# Changing a minibinder against shikimate kinase

The target is shikimate kinase from Rhodobacterales.

Target sequence: MHRVNGQTRAETAYNLHKTVVLVGMPGSGKTAVGRALSARLGVELRDSDTEIVESAQMSIAEIFERFGEPFFRDRESKVIARLLTGAPAVLSTGGGAWLSPENRDLISAQAAVLWLDADIELLWSRVRHKTTRPLLHGPDPRGKLEALMVARRPAYEQAELRLEIAHDWSIEDTTDHVLRLLHAHNVLSEVAT

Starting binder sequence: MKSIKEQILEHIDEFSKEALIKIYKAFMPETPIEELEELAKKFPKKTIKELVKEAIEIEKELE

Structure prediction before any mutation:
């Protein structure tokens, strides 16, 4: 078998059958992989997090001074529902969106959901070097990240698809594996040339 | 267009303590109400502000 360089990846055409949502812990690469995936598929990248304030028709201060998390989640759900309509795309959500049972039901009914499953060692290696604040400088910052991972794992386990991330994978490698997994589950097909 | 995370950080000094607790819950939804109530009782606004900043930084993609 003769390996073709990265040009083959960029030139392969796909037909995406349903919208894809990537979920995972901070540091799993879901934003970077989502961007790379949308570019490889030639589809729109939609982002719910940038539309919530406009959808609510009120300021960020009004949302949180007067209401709170349940109201924020309701507006988030409405944005996500709208962004799930139309042609298949890659949909980016805030990290907390998948943790809402209502959003899980909504997203799962309309999209292929893929959990980017990075272990604690990988997550820690990516997180510890990237923050400019000492969020993780208190006692046991790795333990705090692990506790968060444990608390959230039941929600991630509800994703239709799971990809275990290898420690030596680049964003391109991860995206290649995502494409193969989506193809194997008929979420996309390759277009014949 | 700025994300909700960016807007919160930009305006972080303008929120009341009560709003900061609500923001913390939005980014740390697994937090029990009893723990939120204890945070509100035990810590000044400055400390709650730093907790909110930390919760947002955990949720931001680092790449």
């Amino acid at each position: 078998m003769h390996r073709v360089n990265g040009q083959t990846r960029a030139e392969t055409a796909y037909n995406l059958h349903k919208t894809v949502v990537l979920v995972g812990m901070p540091g799993s690469g879901k934003t970077a992989v989502g961007r790379a995936l949308s570019a490889r598929l030639g589809v729109e990248l939609r982002d719910s997090d940038t539309e919530i304030v406009e959808s609510a028709q009120m300021s960020i201060a009004e949302i949180f001074e007067r209401f709170g998390e349940p109201f924020f989640r309701d507006r988030e759900s409405k944005v996500i529902a709208r962004l799930l309509t139309g042609a298949p795309a890659v949909l980016s959500t805030g990290g907390g969106a998948w943790l809402s049972p209502e959003n899980r039901d909504l997203i799962s009914a309309q999209a292929a959901v893929l959990w980017l499953d990075a272990d604690i060692e990988l997550l820690w290696s990516r997180v510890r070097h990237k923050t400019t604040r000492p969020l993780l400088h208190g006692p046991d910052p790795r333990g705090k990240l692990e506790a968060l991972m444990v608390a959230r794992r039941p929600a991630y386990e509800q994703a239709e698809l799971r990809l275990e991330i290898a420690h030596d994978w680049s964003i391109e490698d991860t995206t290649d594996h995502v494409l193969r997994l989506l193809h194997a589950h008929n979420v996309l097909s390759e277009v014949a040339t | 267009m700025k994300s909700i995370k960016e807007q919160i950080l930009e305006h972080i000094d303008e929120f009341s303590k009560e709003a900061l607790i609500k923001i913390y819950k939005a980014f740390m939804p697994e937090t029990p109400i009893e723990e939120l109530e204890e945070l509100a009782k035990k810590f000044p606004k400055k400390t709650i502000k730093e907790l909110v900043k930390e919760a947002i930084e955990i949720e931001k993609e680092l790449e």

Every structure and every effect on binding described here is computed rather than measured.

## 1. F15A+P29G+I58L+E63D

This mutant is predicted to bind much less tightly than the starting design, which remains the running best. Alanine removes the F15 ring that lies against target I60 and A61, and glycine replaces a loop proline resting on target L99. I58L reshapes a side chain touching target P26 and L135, while E63 hardly engages. The mutant cannot be placed reliably, so its new contacts are unknown.

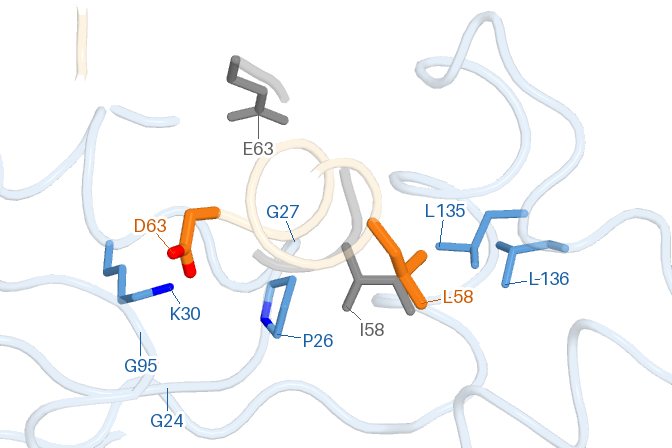
E63D and I58L laid onto the earlier pose near target P26, K30 and L135, with old side chains gray, new ones orange and target residues blue. In every panel, a dashed line is a polar contact in that particular model; the discussion ignores those that don't recur across predictions.

## 2. S3Q+F15K+K25A+A26F

Judged against the running best, this mutant's predicted hold is far looser, and no dependable pose emerges. F15K puts a charge where a ring covers target I60 and A61, and K25A trims a side chain touching target E69. A26F adds bulk beside target F64, E69 and F72, while S3 is peripheral. Lost nonpolar contact and crowding are both plausible causes.

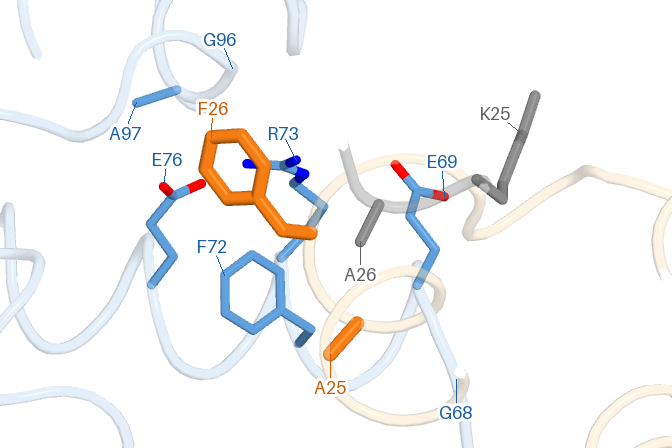
A26F and K25A laid onto the earlier pose, beside target E69, F72 and R73.

## 3. K22W+I58L+E59A

K22W+I58L+E59A is expected to weaken binding. In the binder's second helix, tryptophan gives up the lysine's contact with target F64 and lies along G68, E69 and P70. In the fourth helix, L58 meets target L136 instead of P26 and L135, and A59 loses the salt bridge to target R152. A new bridge from binder E57 to target R133 apparently does not compensate.

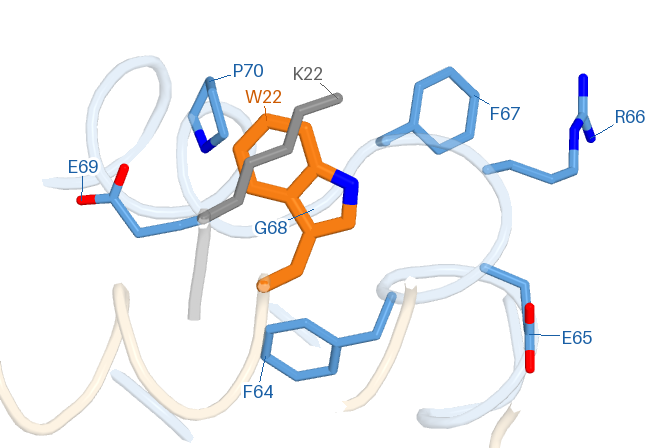
K22W with target F64, G68, E69 and P70.

## 4. S16D+K22E+P29G

It seems from the modelling that this mutant binds far less strongly than the running best, and its placement is uncertain. Binder S16 normally hydrogen bonds to target E65, and binder K22 lies against target F64 and G68. Acids at both positions would probably be repelled by target E65 and E69. Glycine again removes the proline that meets target L99.

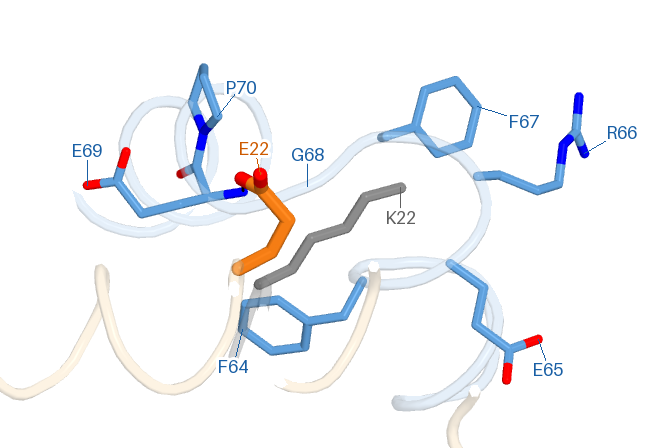
K22E with target F64, E65, G68 and E69.

## 5. M1Y+K5R+A26E+L62Y

This mutant is predicted to bind much less tightly than the running best, in a shifted pose. Binder E26 forms a salt bridge with target R73 but sits close to the acidic D49 and E69. Binder R5 loses the lysine's bridge to target D49 and approaches target K30. These like-charge encounters may explain the loss. Meanwhile, binder Y1 adds target E54 to its T50 contact, and Y62 exchanges target V127 and K130 for R126 and I171.

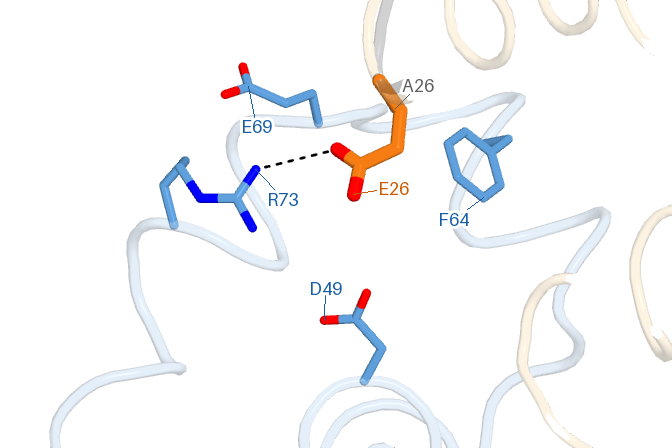
A26E near target D49, E69 and R73, with the old binder laid onto the new pose.

## 6. A26Y+E59Y+L62Q

Judged against the running best, this mutant's predicted hold is firmer, and all three changes are carried forward. Y26 keeps the alanine's contacts with target F64, E69 and F72 and adds a hydrogen bond to target D49, although binder K5 loses its bridge there. Y59 trades the bridge to target R152 for contact with target P26, and Q62 moves from target V127 and K130 to G27. Tyrosine looks well suited to the aromatic patch and polar rim facing position 26, but its contribution is not isolated.

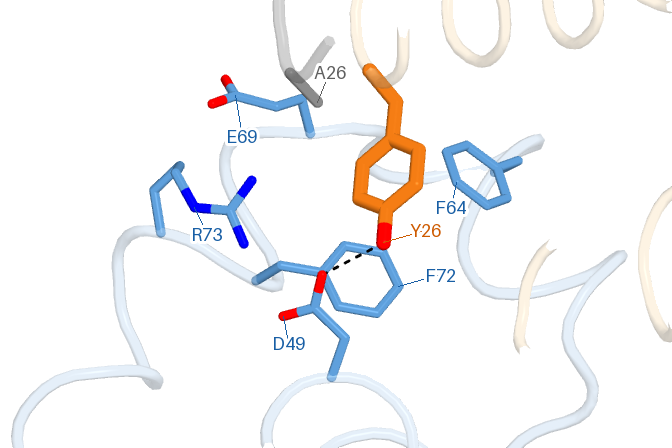
A26Y with target D49, F64, E69 and F72.

## 7. Y26F+E54D+E57Q+E61I

These changes are expected to weaken binding greatly. F26 still touches target F64 and F72, but loses the D49 hydrogen bond and the contact with E69. On the fourth helix, Q57 gains contact with target T131, I61 settles against target G27, R126, V127 and K130, and D54 stays marginal. The missing hydroxyl is a reasonable suspect, though the binder also sheds two negative charges.

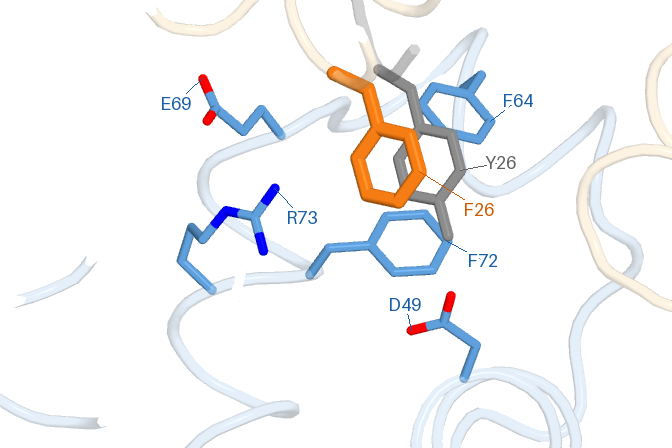
Y26F with target D49, F64 and F72.

## 8. I8F+F15N+E61G

In the prediction, this mutant seems to bind far less strongly than the running best, with no trustworthy pose. I8F enlarges a first-helix residue already touching target F64, and F15N offers a polar amide to the nonpolar target I60 and A61. Binder E61 only grazes target T31, but glycine there could fray the end of the helix.

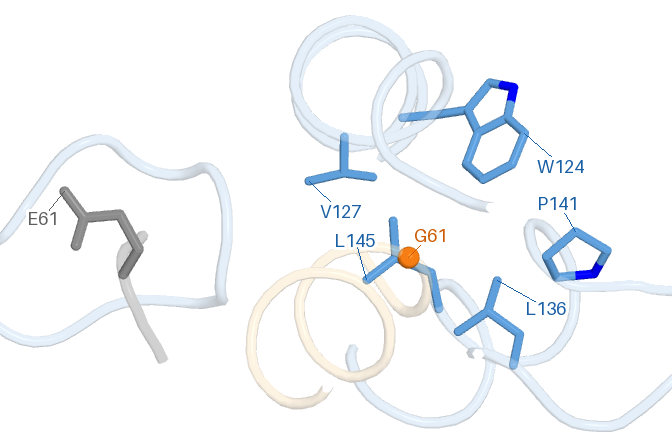
E61G laid onto the earlier pose, with target W124, V127 and L136.

## 9. A19Y+L51V+Q62P

This mutant is predicted to bind much less tightly than the running best. Its position is unresolved, so only the old contacts offer clues. Binder A19 sits against target F64 and E65, where tyrosine may not fit. L51V shortens a side chain reaching target L135, and Q62P puts a helix-breaking residue where the binder meets target G27.

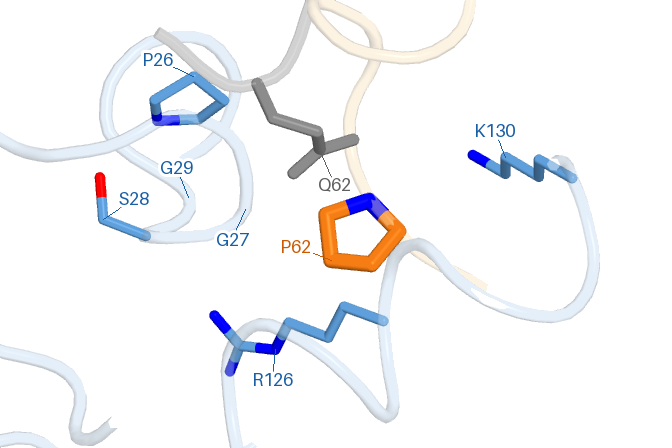
Q62P laid onto the earlier pose, near target P26, G27 and K130.

## 10. F15L+K22A+F27W+A55T

Against the running best, this mutant's computed hold is firmer, so all four changes are kept. L15 stays nonpolar and touches target A61 and E65 rather than I60 and A61, while binder I8 returns to target I60. A22 retains contact with target G68 but gives up F64 and the hydrogen bond to the E65 backbone. W27 gains a hydrogen bond to target R152 through its own backbone, and position 55 still makes no lasting contact. These mixed exchanges do not single out a cause.

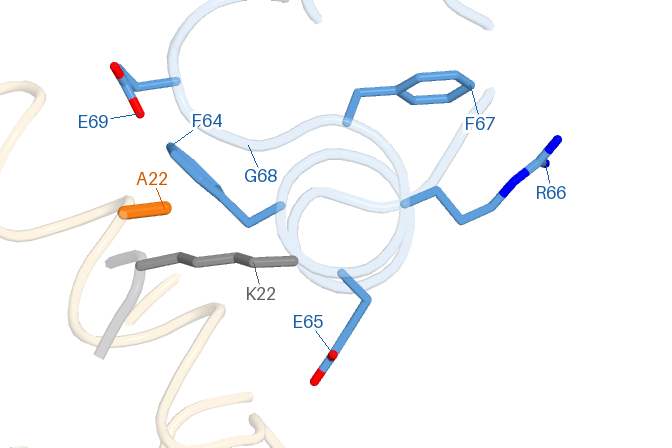
K22A with target F64, E65 and G68.

## 11. A22E+Y26L+E54M

A22E+Y26L+E54M is expected to weaken binding sharply. E22 hydrogen bonds to the backbone of target E69 but brings its charge near that same acid. L26 keeps contact with target E69 and F72 while losing the tyrosine's hydrogen bond to D49. Binder position 54 leaves target T131 and R133 and merely brushes P134 and L135. Repulsion and a less completely filled patch probably both contribute.

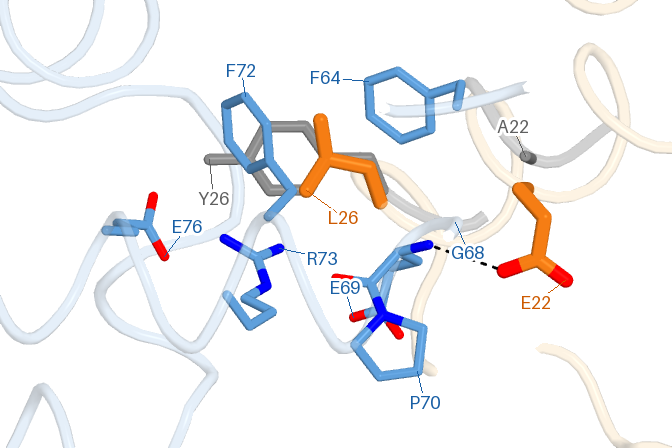
Y26L and A22E with target G68, E69, F72 and R73.

## 12. H11N+W27F+Y59E

It seems from the modelling that this mutant binds more strongly than the running best, which it replaces. Two changes restore starting residues: E59 leaves target P26 and turns the tyrosine's hydrogen bond with R152 back into a salt bridge, while F27 keeps the backbone bond to that arginine. Neither Y59 nor W27, then, appears essential. N11 touches target A61 but no longer I60, whose backbone now hydrogen bonds to binder Q7. Binder Y26 exchanges its bond to target D49 for one to E76 and regains F64, while binder K25 loses a bridge to target E69.

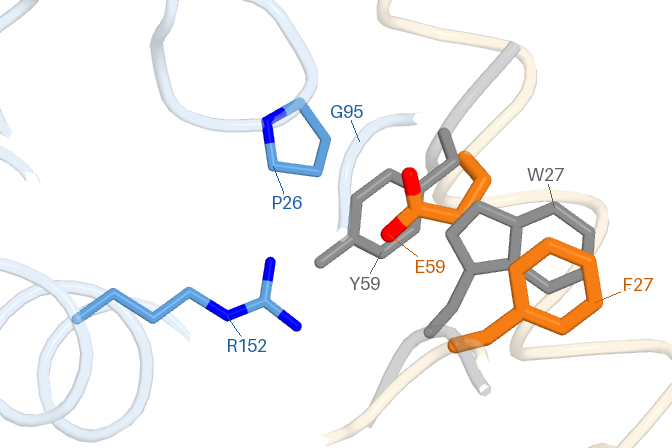
Y59E and W27F with target P26, G95 and R152.

## 13. A22E+K25Y+Y26N+E54M

This mutant is predicted to bind much less tightly than the running best and finds no convincing pose. Asparagine is probably too short to replace Y26 across target F64, F72, R73 and E76. A22E adds an acid near target E69 just as K25Y removes a positive charge beside it. Binder E54, which rests on target P134, is also replaced.

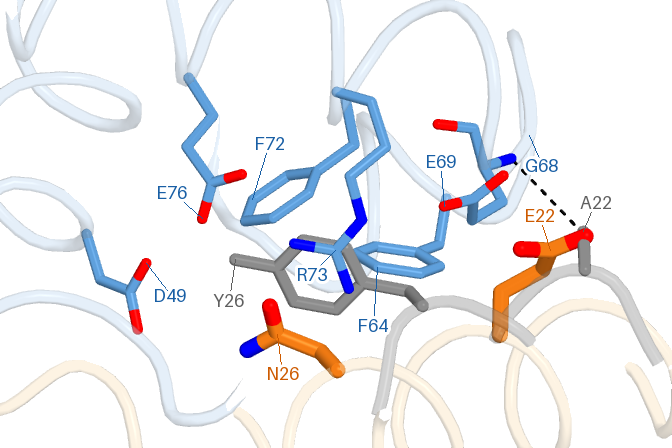
Y26N and A22E with target F64, E69, F72 and E76.

## 14. I8L+E61R+E63R

Judged against the running best, this mutant's predicted hold is far looser, and its pose is uncertain. Binder E61 forms a salt bridge with target K130, so arginine would likely turn attraction into repulsion. E63R reverses another charge beside target T31, and I8L alters the branching of a side chain fitted against target I60.

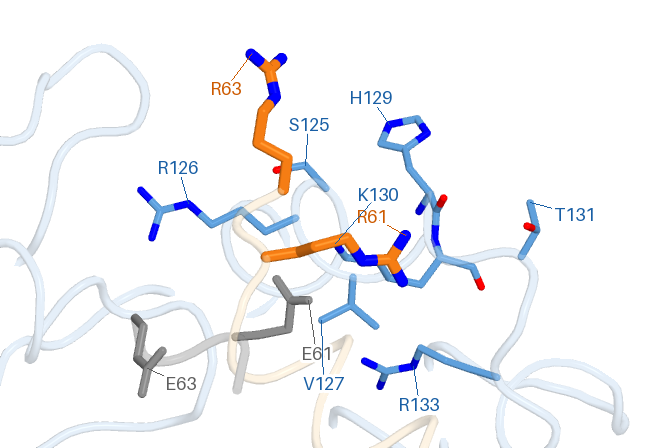
E61R and E63R laid onto the earlier pose, near target R126, K130 and R133.

## 15. L15A+Q62R+E63D

L15A+Q62R+E63D is expected to weaken binding greatly, leaving no reliable structure to inspect. Binder Q62 hydrogen bonds to target K30 and pairs backbone to backbone with T31, so arginine would put a positive charge beside that lysine. L15A cuts back the side chain touching target A61, and E63D shortens the one on target T31. Any of these could matter.

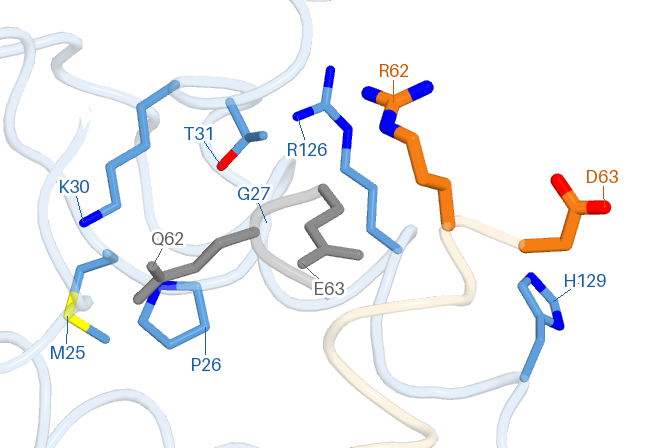
Q62R and E63D laid onto the earlier pose, near target K30, T31 and R126.

## 16. F27K+E54S+E59S

As computed, this mutant seems to bind far less strongly than the running best, without a well-defined pose. E59S removes the acid that pairs with target R152, and F27K adds a positive charge to a residue whose backbone bonds to the same arginine. Together they plausibly make that region unwelcoming. E54S also shortens the binder side chain lying on target P134.

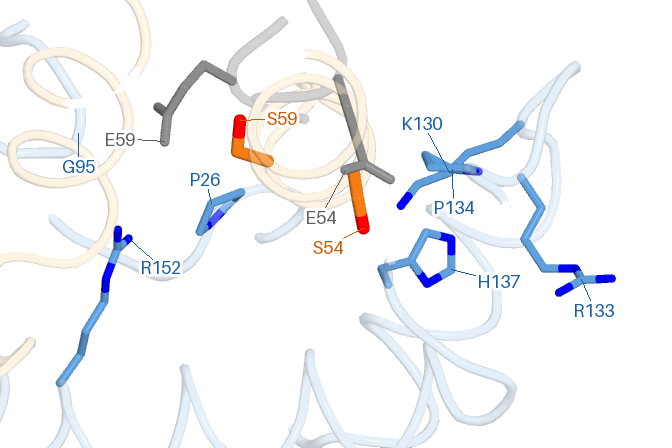
E54S and E59S with target R133, P134 and R152.

## The best design and what this target wants

The overall best is mutant 12, which differs from the start by H11N+F15L+K22A+A26Y+A55T+L62Q. It is predicted to bind far better than the starting design, and its interface is modelled with confidence.

Final binder sequence: MKSIKEQILENIDELSKEALIAIYKYFMPETPIEELEELAKKFPKKTIKELVKETIEIEKEQE

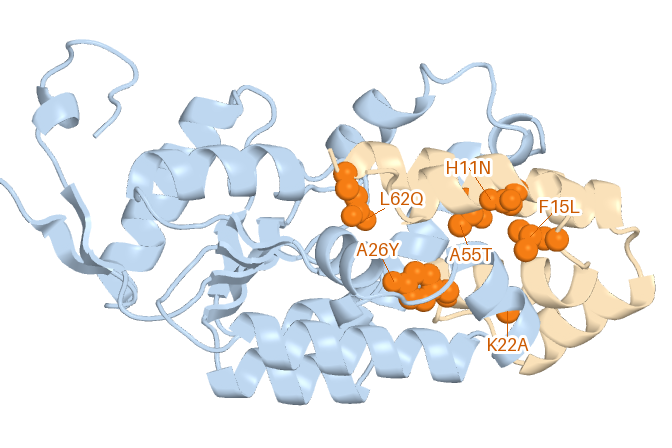
The final complex, with the target pale blue, the binder pale orange and side chains that differ from the start as orange spheres.

Because every mutant combines changes, preferences at single positions are inferences. The predictions favor nonpolar cover for target I60, A61, F64 and F72, supplied by binder I4, I8, L15 and I23. At binder position 26 they favor tyrosine, whose ring meets the target's aromatics while its hydroxyl can reach an acid, D49 or E76. Small residues at binder positions 19 and 22 suit the approach to target E65 and G68, with binder S16 hydrogen bonding to E65.

Toward the target's basic residues, the predictions favor acidic or neutral polar partners: binder E30 and E59 for target R152, binder E61 for target K130, and binder Q62 for target K30. Tyrosine is also tolerated at binder position 59.

They disfavor binders carrying acids at 16, 22 or 26, or positive charges at 27 or 61 to 63, where each could face a like charge. Also best avoided, on these predictions, are alanine or polar residues at 15, bulky rings at 19 or 22, glycine at 29, and helix breakers near the end of the fourth helix.